Scientist: A tyrosine, flanked by proline and phenylalanine, sits in a loop on our target, the 16S rRNA methyltransferase RsmD.

The target sequence is: MRIVSGSYGGRPLKTLDGKTTRPTSDKVRGAMFNMIGPYFEGGRVLDLYAGSGGLSIEAISRGMESAVLVERDRRAQAIIRENIAMTKEADKFQLLAMEARQALNCVEGPFDLVFLDPPYAEQEIEDVITELCRRDLLADDVMVVCETDKAVSLPEEIAELGIWKEKLYGISKVTVYVR

The starting 94-residue minibinder is: RKKSQLVRVLVSSALFDIQKEKEGVSKEALEKYKQKLIKEARENGLSEEDIQKLLGVVDKAAELYEEYVKAGDPDAFTKEDRHNFIYEGRRLLQ

The predicted pose of the binder on its target:
């Protein structure tokens, strides 16, 4: 995995396999950020299913100010800490080592960019977006970026948010909700 | 709602292109960047009136950037300046 663009562009990131990313994955991430960016002018990131931290680090590289990363898996947490340290800007990142639903009780808003890539479930995305809105965690100009399997059908509207853009990238689908 | 994000994408992209011109943005380069904005704005359903408003914002930003370049400090044009011009664009399109 390699950061595609911005202040960290070209830097390798560690993954759970301990290997650099394949070009196709970097290409898909680049296309996603071209759709939602390509650059940002500050704001806060929430990454509820952070994995290696690649999405949050790419977002900061492209101009987001800070990120809260949530990850329950201890191996992924260790990788996130290594990747954050390699940016040399660790103060822009906060790792919450807990389950995503629990993290919603602990975080402070507003967030301007939210990534949702849960392992499974249309229902999980709908529930989390509803809770984000209920807890008033979302900025007025928020983008909620959901990655799912291409077969998943997401509602046109969830709470006060609606779909702005939706695009297929191989076997995955990216759906962006805005207020 | 959807228009607000479109304004950010359009204006931010144009301003970022302007900032790549470290020795100043030529008239030809600025026109190229404005044509990119026009094309994308039309593809996303913005009116010609709204497009002209956004082009005005880009012109103002280019003028400010040129002042910094002439002062020898193109890096003085920061992401905070981009944020302010994006805010102006959003306000104009309400």

Colleague: That tyrosine is the target's Y39. All structures and binding effects here are computational predictions, with no experimental measurements behind them.

Scientist: Each step makes a substitution in the current lead, beginning with the starting design. Does R90L make it bind better?

Colleague: No, it is predicted to bind far worse. R90, on the binder's helix 4, forms a salt bridge with target D141. Leucine cannot pair with a carboxylate, which may be why the variant has no reliable placement on the target.

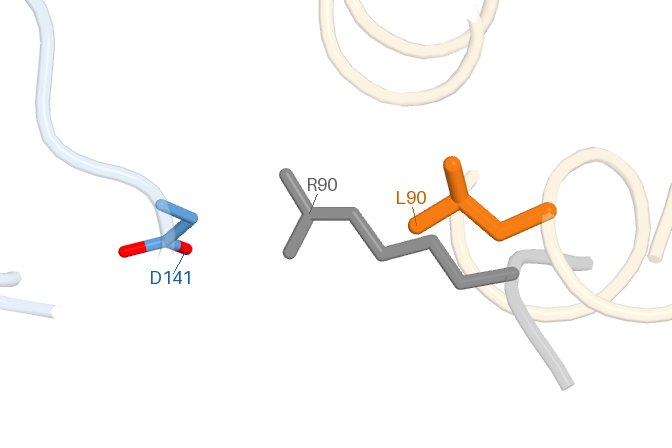
R90L beside target D141, with the old side chain gray, the new one orange and the target residue blue. These views use one predicted model apiece and draw its polar contacts as dashes; only those that persist from model to model count as bonds in the text.

Scientist: Is binding diminished in the F16D variant?

Colleague: Yes, greatly, in the prediction. F16 on binder helix 1 rests against target Y39, whereas aspartate yields no convincing complex. A small charged group is probably a poor replacement for ring against ring.

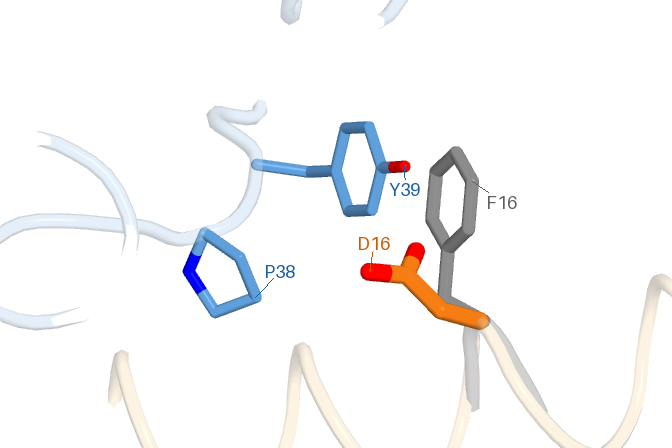
F16D overlaid on the earlier design's pose, with target P38 and Y39.

Scientist: Would R82E be expected to raise or lower binding?

Colleague: Lower it sharply, most likely. R82 on binder helix 4 lies against target E41 and forms a salt bridge with it. Glutamate would bring like charges together, a plausible reason that no dependable binding mode emerges.

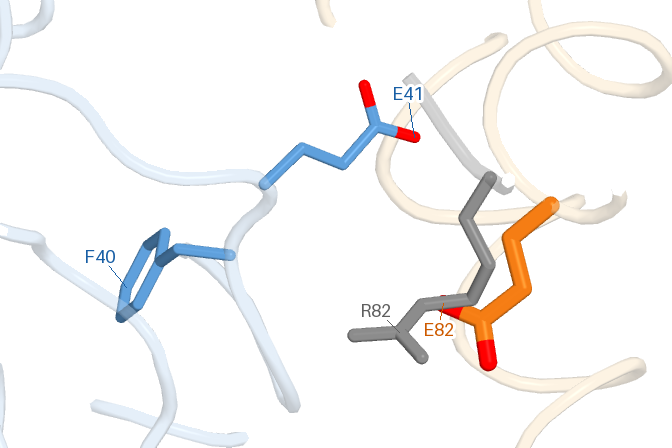
R82E with target F40 and E41.

Scientist: Is R82I worth synthesizing if my goal is tighter binding?

Colleague: Yes, likely worth it: predicted binding improves, and it becomes the current lead. Isoleucine gives up the E41 salt bridge and settles against target Y39. Binder S12 also leaves E41, meeting target P38 and Y39 and hydrogen-bonding to the G37 backbone, while binder K2 and K79 lose hydrogen bonds to the target backbone. Position 82 apparently needs no positive charge if it can offer the tyrosine a nonpolar surface.

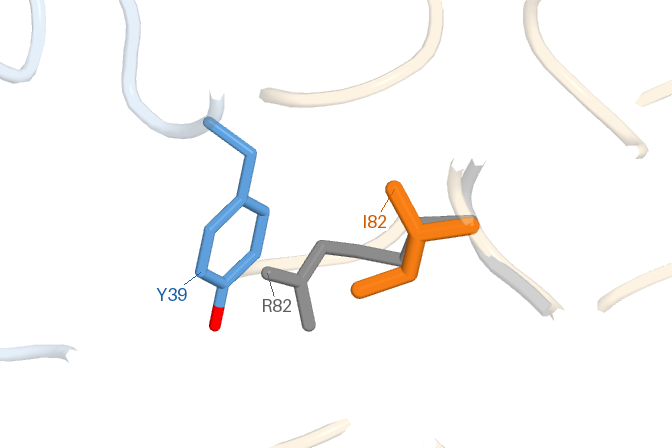
R82I with target Y39, the old binder overlaid on the new pose.

Scientist: Would I86V help or hurt the interaction?

Colleague: Hurt, by the prediction. At this spot on binder helix 4, either residue only grazes target E41. The binder shifts, however: its R8 and S12 lose hydrogen bonds to the backbone of target Y39 and G37. New contacts from binder Q5 and R8 seem not to compensate.

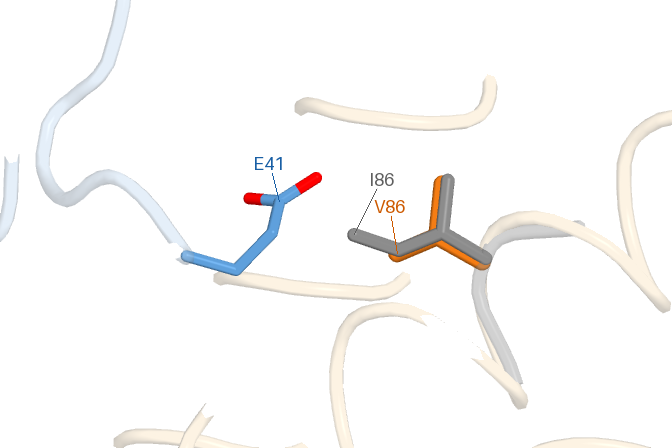
I86V with target E41, the old binder overlaid on the new pose.

Scientist: Would you label I86D a gain, a loss or neutral?

Colleague: A large predicted loss, with no trustworthy bound structure. Although binder I86 hardly reaches target E41, aspartate would put a negative charge near it, and is also poor at supporting a helix. Either could contribute.

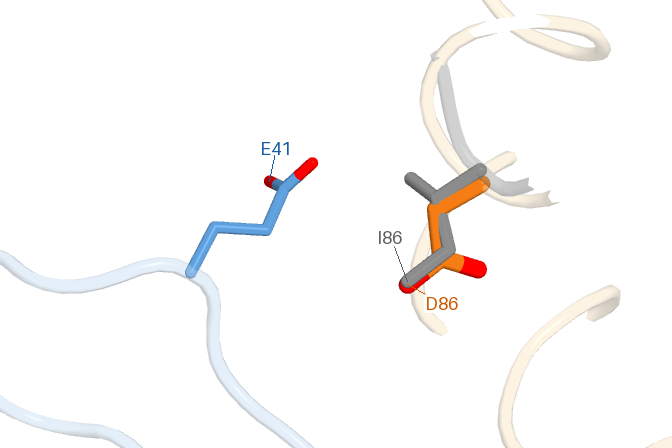
I86D overlaid on the earlier design's pose, with target E41.

Scientist: Does K79L make the binder hold the target better?

Colleague: Yes, predicted binding goes up, so the current lead is now K79L+R82I. K79, on binder helix 4, only brushes target S7 in the previous lead, while leucine lies against Y39. More nonpolar cover for that ring seems to outweigh binder Q5 losing touch with target M143 and W164.

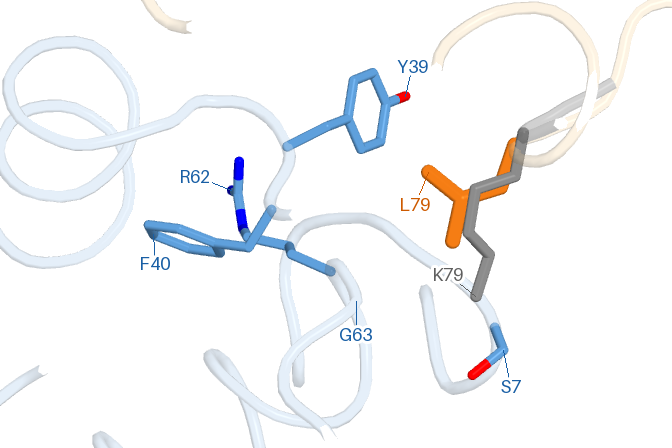
K79L among target S7, Y39, F40, R62 and G63.

Scientist: Is binding diminished with S12M?

Colleague: Yes, it is computed to fall steeply. S12 on binder helix 1 tucks against target P38 and Y39 and hydrogen-bonds to the G37 backbone. Methionine lacks the hydroxyl and is probably too bulky, and the variant finds no clear fit.

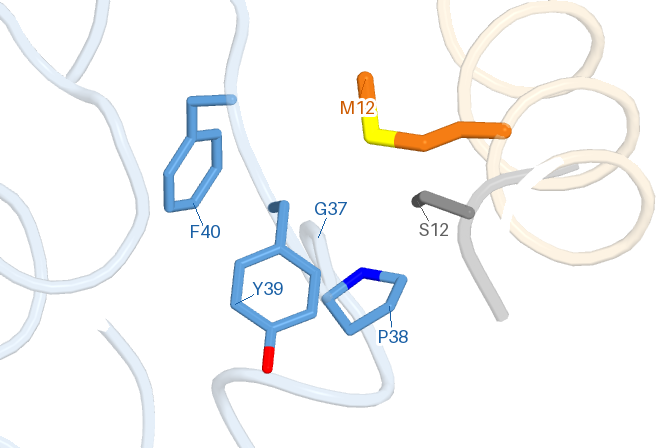
S12M with target G37, P38, Y39 and F40.

Scientist: Relative to the current lead, would F16K raise or lower binding?

Colleague: It is expected to lower it a great deal. Binder F16 now covers both P38 and Y39 of the target, and with lysine the docking becomes uncertain. A positive charge appears to suit those rings no better than a negative one.

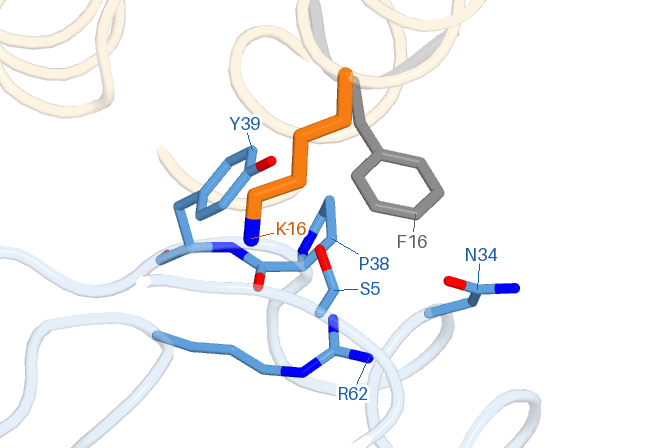
F16K overlaid on the earlier design's pose, with target residues including P38, Y39 and R62.

Scientist: Is F16M worth making for tighter binding?

Colleague: No, it is predicted to bind worse, though less drastically. Methionine still meets target P38 and Y39, but binder R8 and Q19 lose their hydrogen bonds to Y39. A flexible nonpolar chain may seat this loop less well than a flat ring.

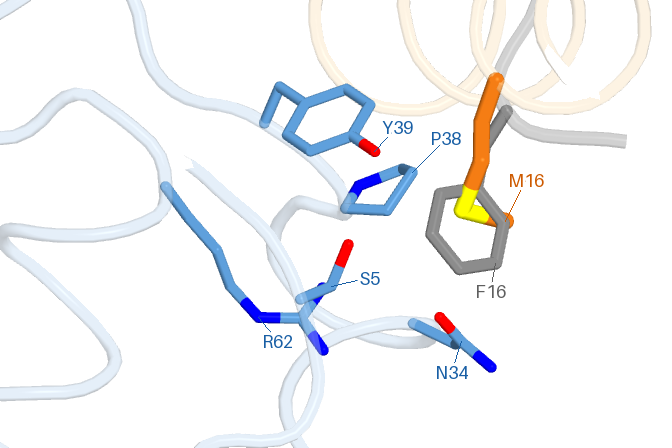
F16M with target S5, N34, P38, Y39 and R62.

Scientist: Would S13V help or hurt?

Colleague: Hurt badly, as modelled. S13 on binder helix 1 skims target N34, G37 and P38, and valine leaves the complex poorly defined. Such light contacts don't explain so large an effect, though a branched side chain may obstruct the helix's close approach.

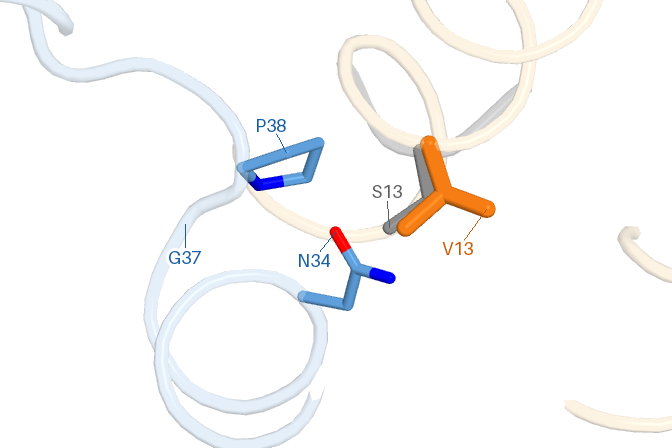
S13V with target N34, G37 and P38.

Scientist: Gain, loss or neutral for F16R?

Colleague: A large computed loss. The binder gives up its ring against target P38 and Y39, and no credible arrangement replaces it. Like aspartate and lysine, arginine brings charge to a patch that seems to prefer nonpolar contact.

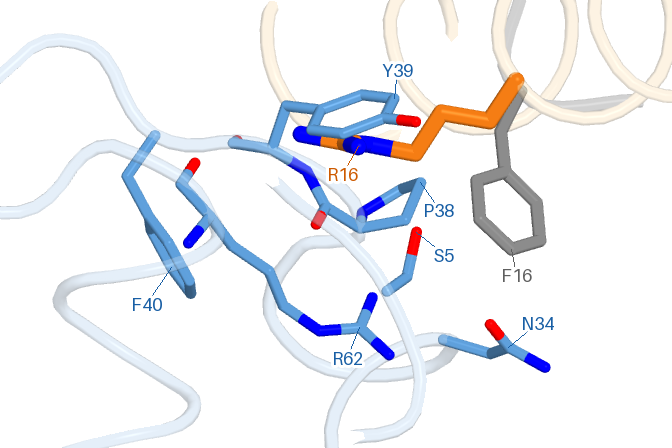
F16R overlaid on the earlier design's pose, with target residues including P38, Y39 and R62.

Scientist: Does E40R improve binding?

Colleague: No, predicted binding is far worse. E40 on binder helix 2 forms a salt bridge with target K165, and arginine puts a positive charge beside that lysine. The repulsion likely outweighs the contacts that binder Q5 and S13 pick up.

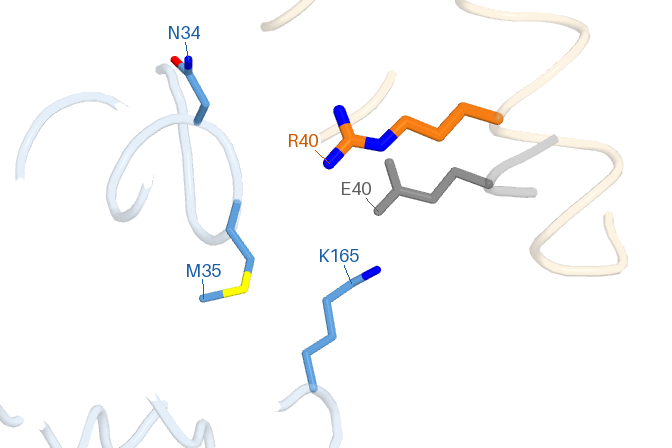
E40R with target N34, M35 and K165.

Scientist: Is binding diminished in the F16Y variant?

Colleague: No, it is predicted to stay about the same, and the current lead keeps F16. Tyrosine preserves the contacts with target P38 and Y39 and adds S5, while binder Q5 regains target M143 and W164. The aromatic ring seems to be what matters, with no clear benefit from the hydroxyl.

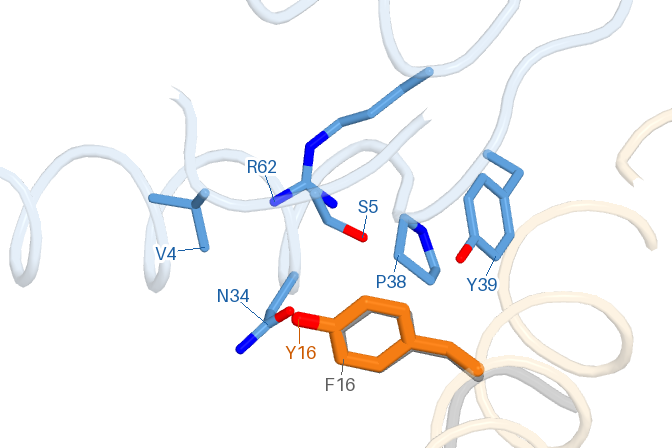
F16Y with target residues including S5, P38 and Y39.

Scientist: Would H83Y be expected to raise or lower binding?

Colleague: Lower it, most likely. H83 on binder helix 4 leans on target E41 and hydrogen-bonds to the backbone of target F40. Tyrosine keeps the E41 contact but loses the bond, perhaps because its polar group sits too far out.

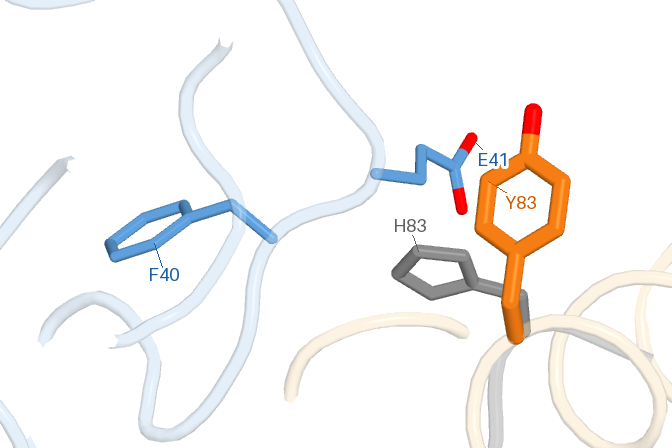
H83Y with target F40 and E41.

Scientist: If I want tighter binding, is R90M worth synthesizing?

Colleague: No, its expected binding is much weaker. In the current lead, R90 pairs with target E41, and methionine leaves no well-defined complex. Leucine and methionine both fare badly here, which suggests that the charge matters.

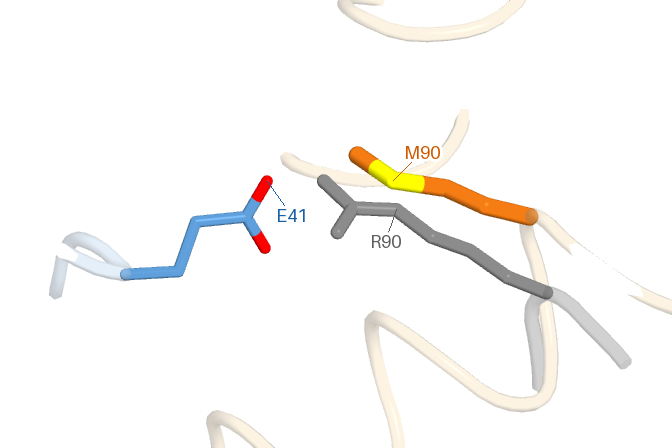
R90M with target E41.

Scientist: Would L79P help or hurt?

Colleague: Neither, really, in the prediction, so L79 stays. Proline loses leucine's contact with target Y39 and finds no lasting partner. Meanwhile binder K2 and L6 reach target W164, and binder H83 moves its hydrogen bond from target F40 to E41. Those adjustments may offset the loss.

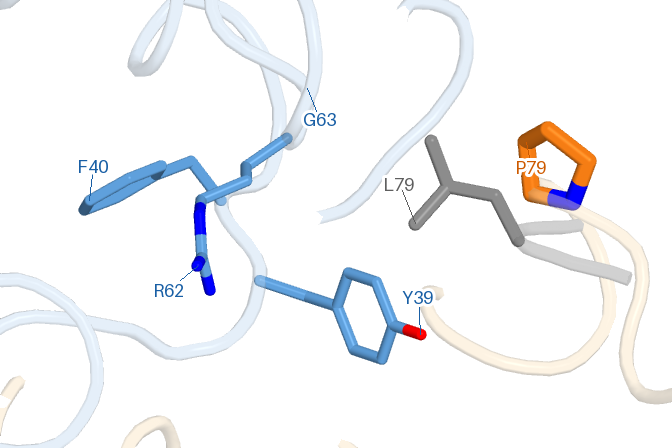
L79P with target Y39, F40, R62 and G63.

Scientist: How would you label R1M: gain, loss or neutral?

Colleague: A large predicted gain, and it becomes the current lead. R1, in the binder's N-terminal loop, has no consistent partner in the previous lead. Methionine nestles against target W164 and V178, and binder K2 comes to rest on target D140 and D141. A flexible nonpolar side chain plausibly anchors the terminus on those hydrophobic strand residues.

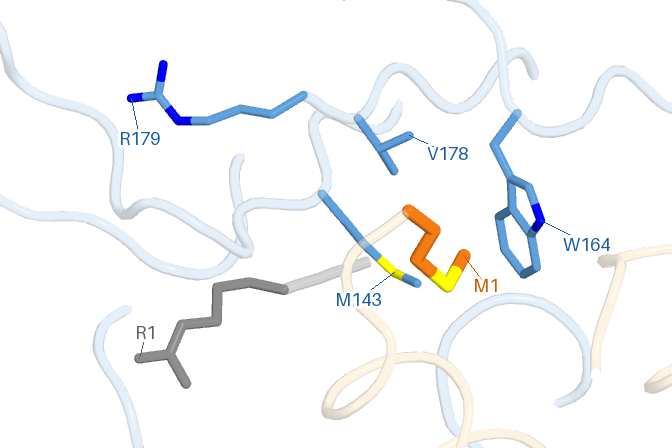
R1M with target M143, W164, V178 and R179, the old binder overlaid on the new pose.

Scientist: Which design ranks best overall?

Colleague: R1M+K79L+R82I, which is predicted to bind far better than the start. Its sequence is: MKKSQLVRVLVSSALFDIQKEKEGVSKEALEKYKQKLIKEARENGLSEEDIQKLLGVVDKAAELYEEYVKAGDPDAFTLEDIHNFIYEGRRLLQ

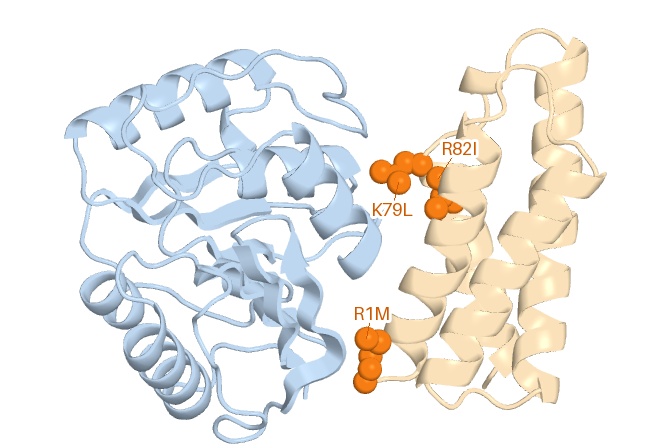
The whole final complex, with the target pale blue, the binder pale orange and the side chains that differ from the start as orange spheres.

Scientist: So what does this target want from a binder?

Colleague: The predictions favor surrounding target Y39 with nonpolar side chains: an aromatic ring at binder position 16, isoleucine at 82 and leucine at 79, although proline does about as well there. They also favor methionine at position 1 for the separate patch at target W164 and V178.

Polar contacts complete the modelled interface. Binder R8, S12 and H83 hydrogen-bond to the target backbone around Y39, while binder R90 and E40 supply opposite charges for target E41 and K165.

The predictions disfavor charge at binder position 16, and methionine there to a lesser degree. They also argue against enlarging the serines at 12 and 13, placing acids at 82 or 86 near target E41, shortening I86, putting tyrosine at 83, removing the charge at 90 or reversing it at 40.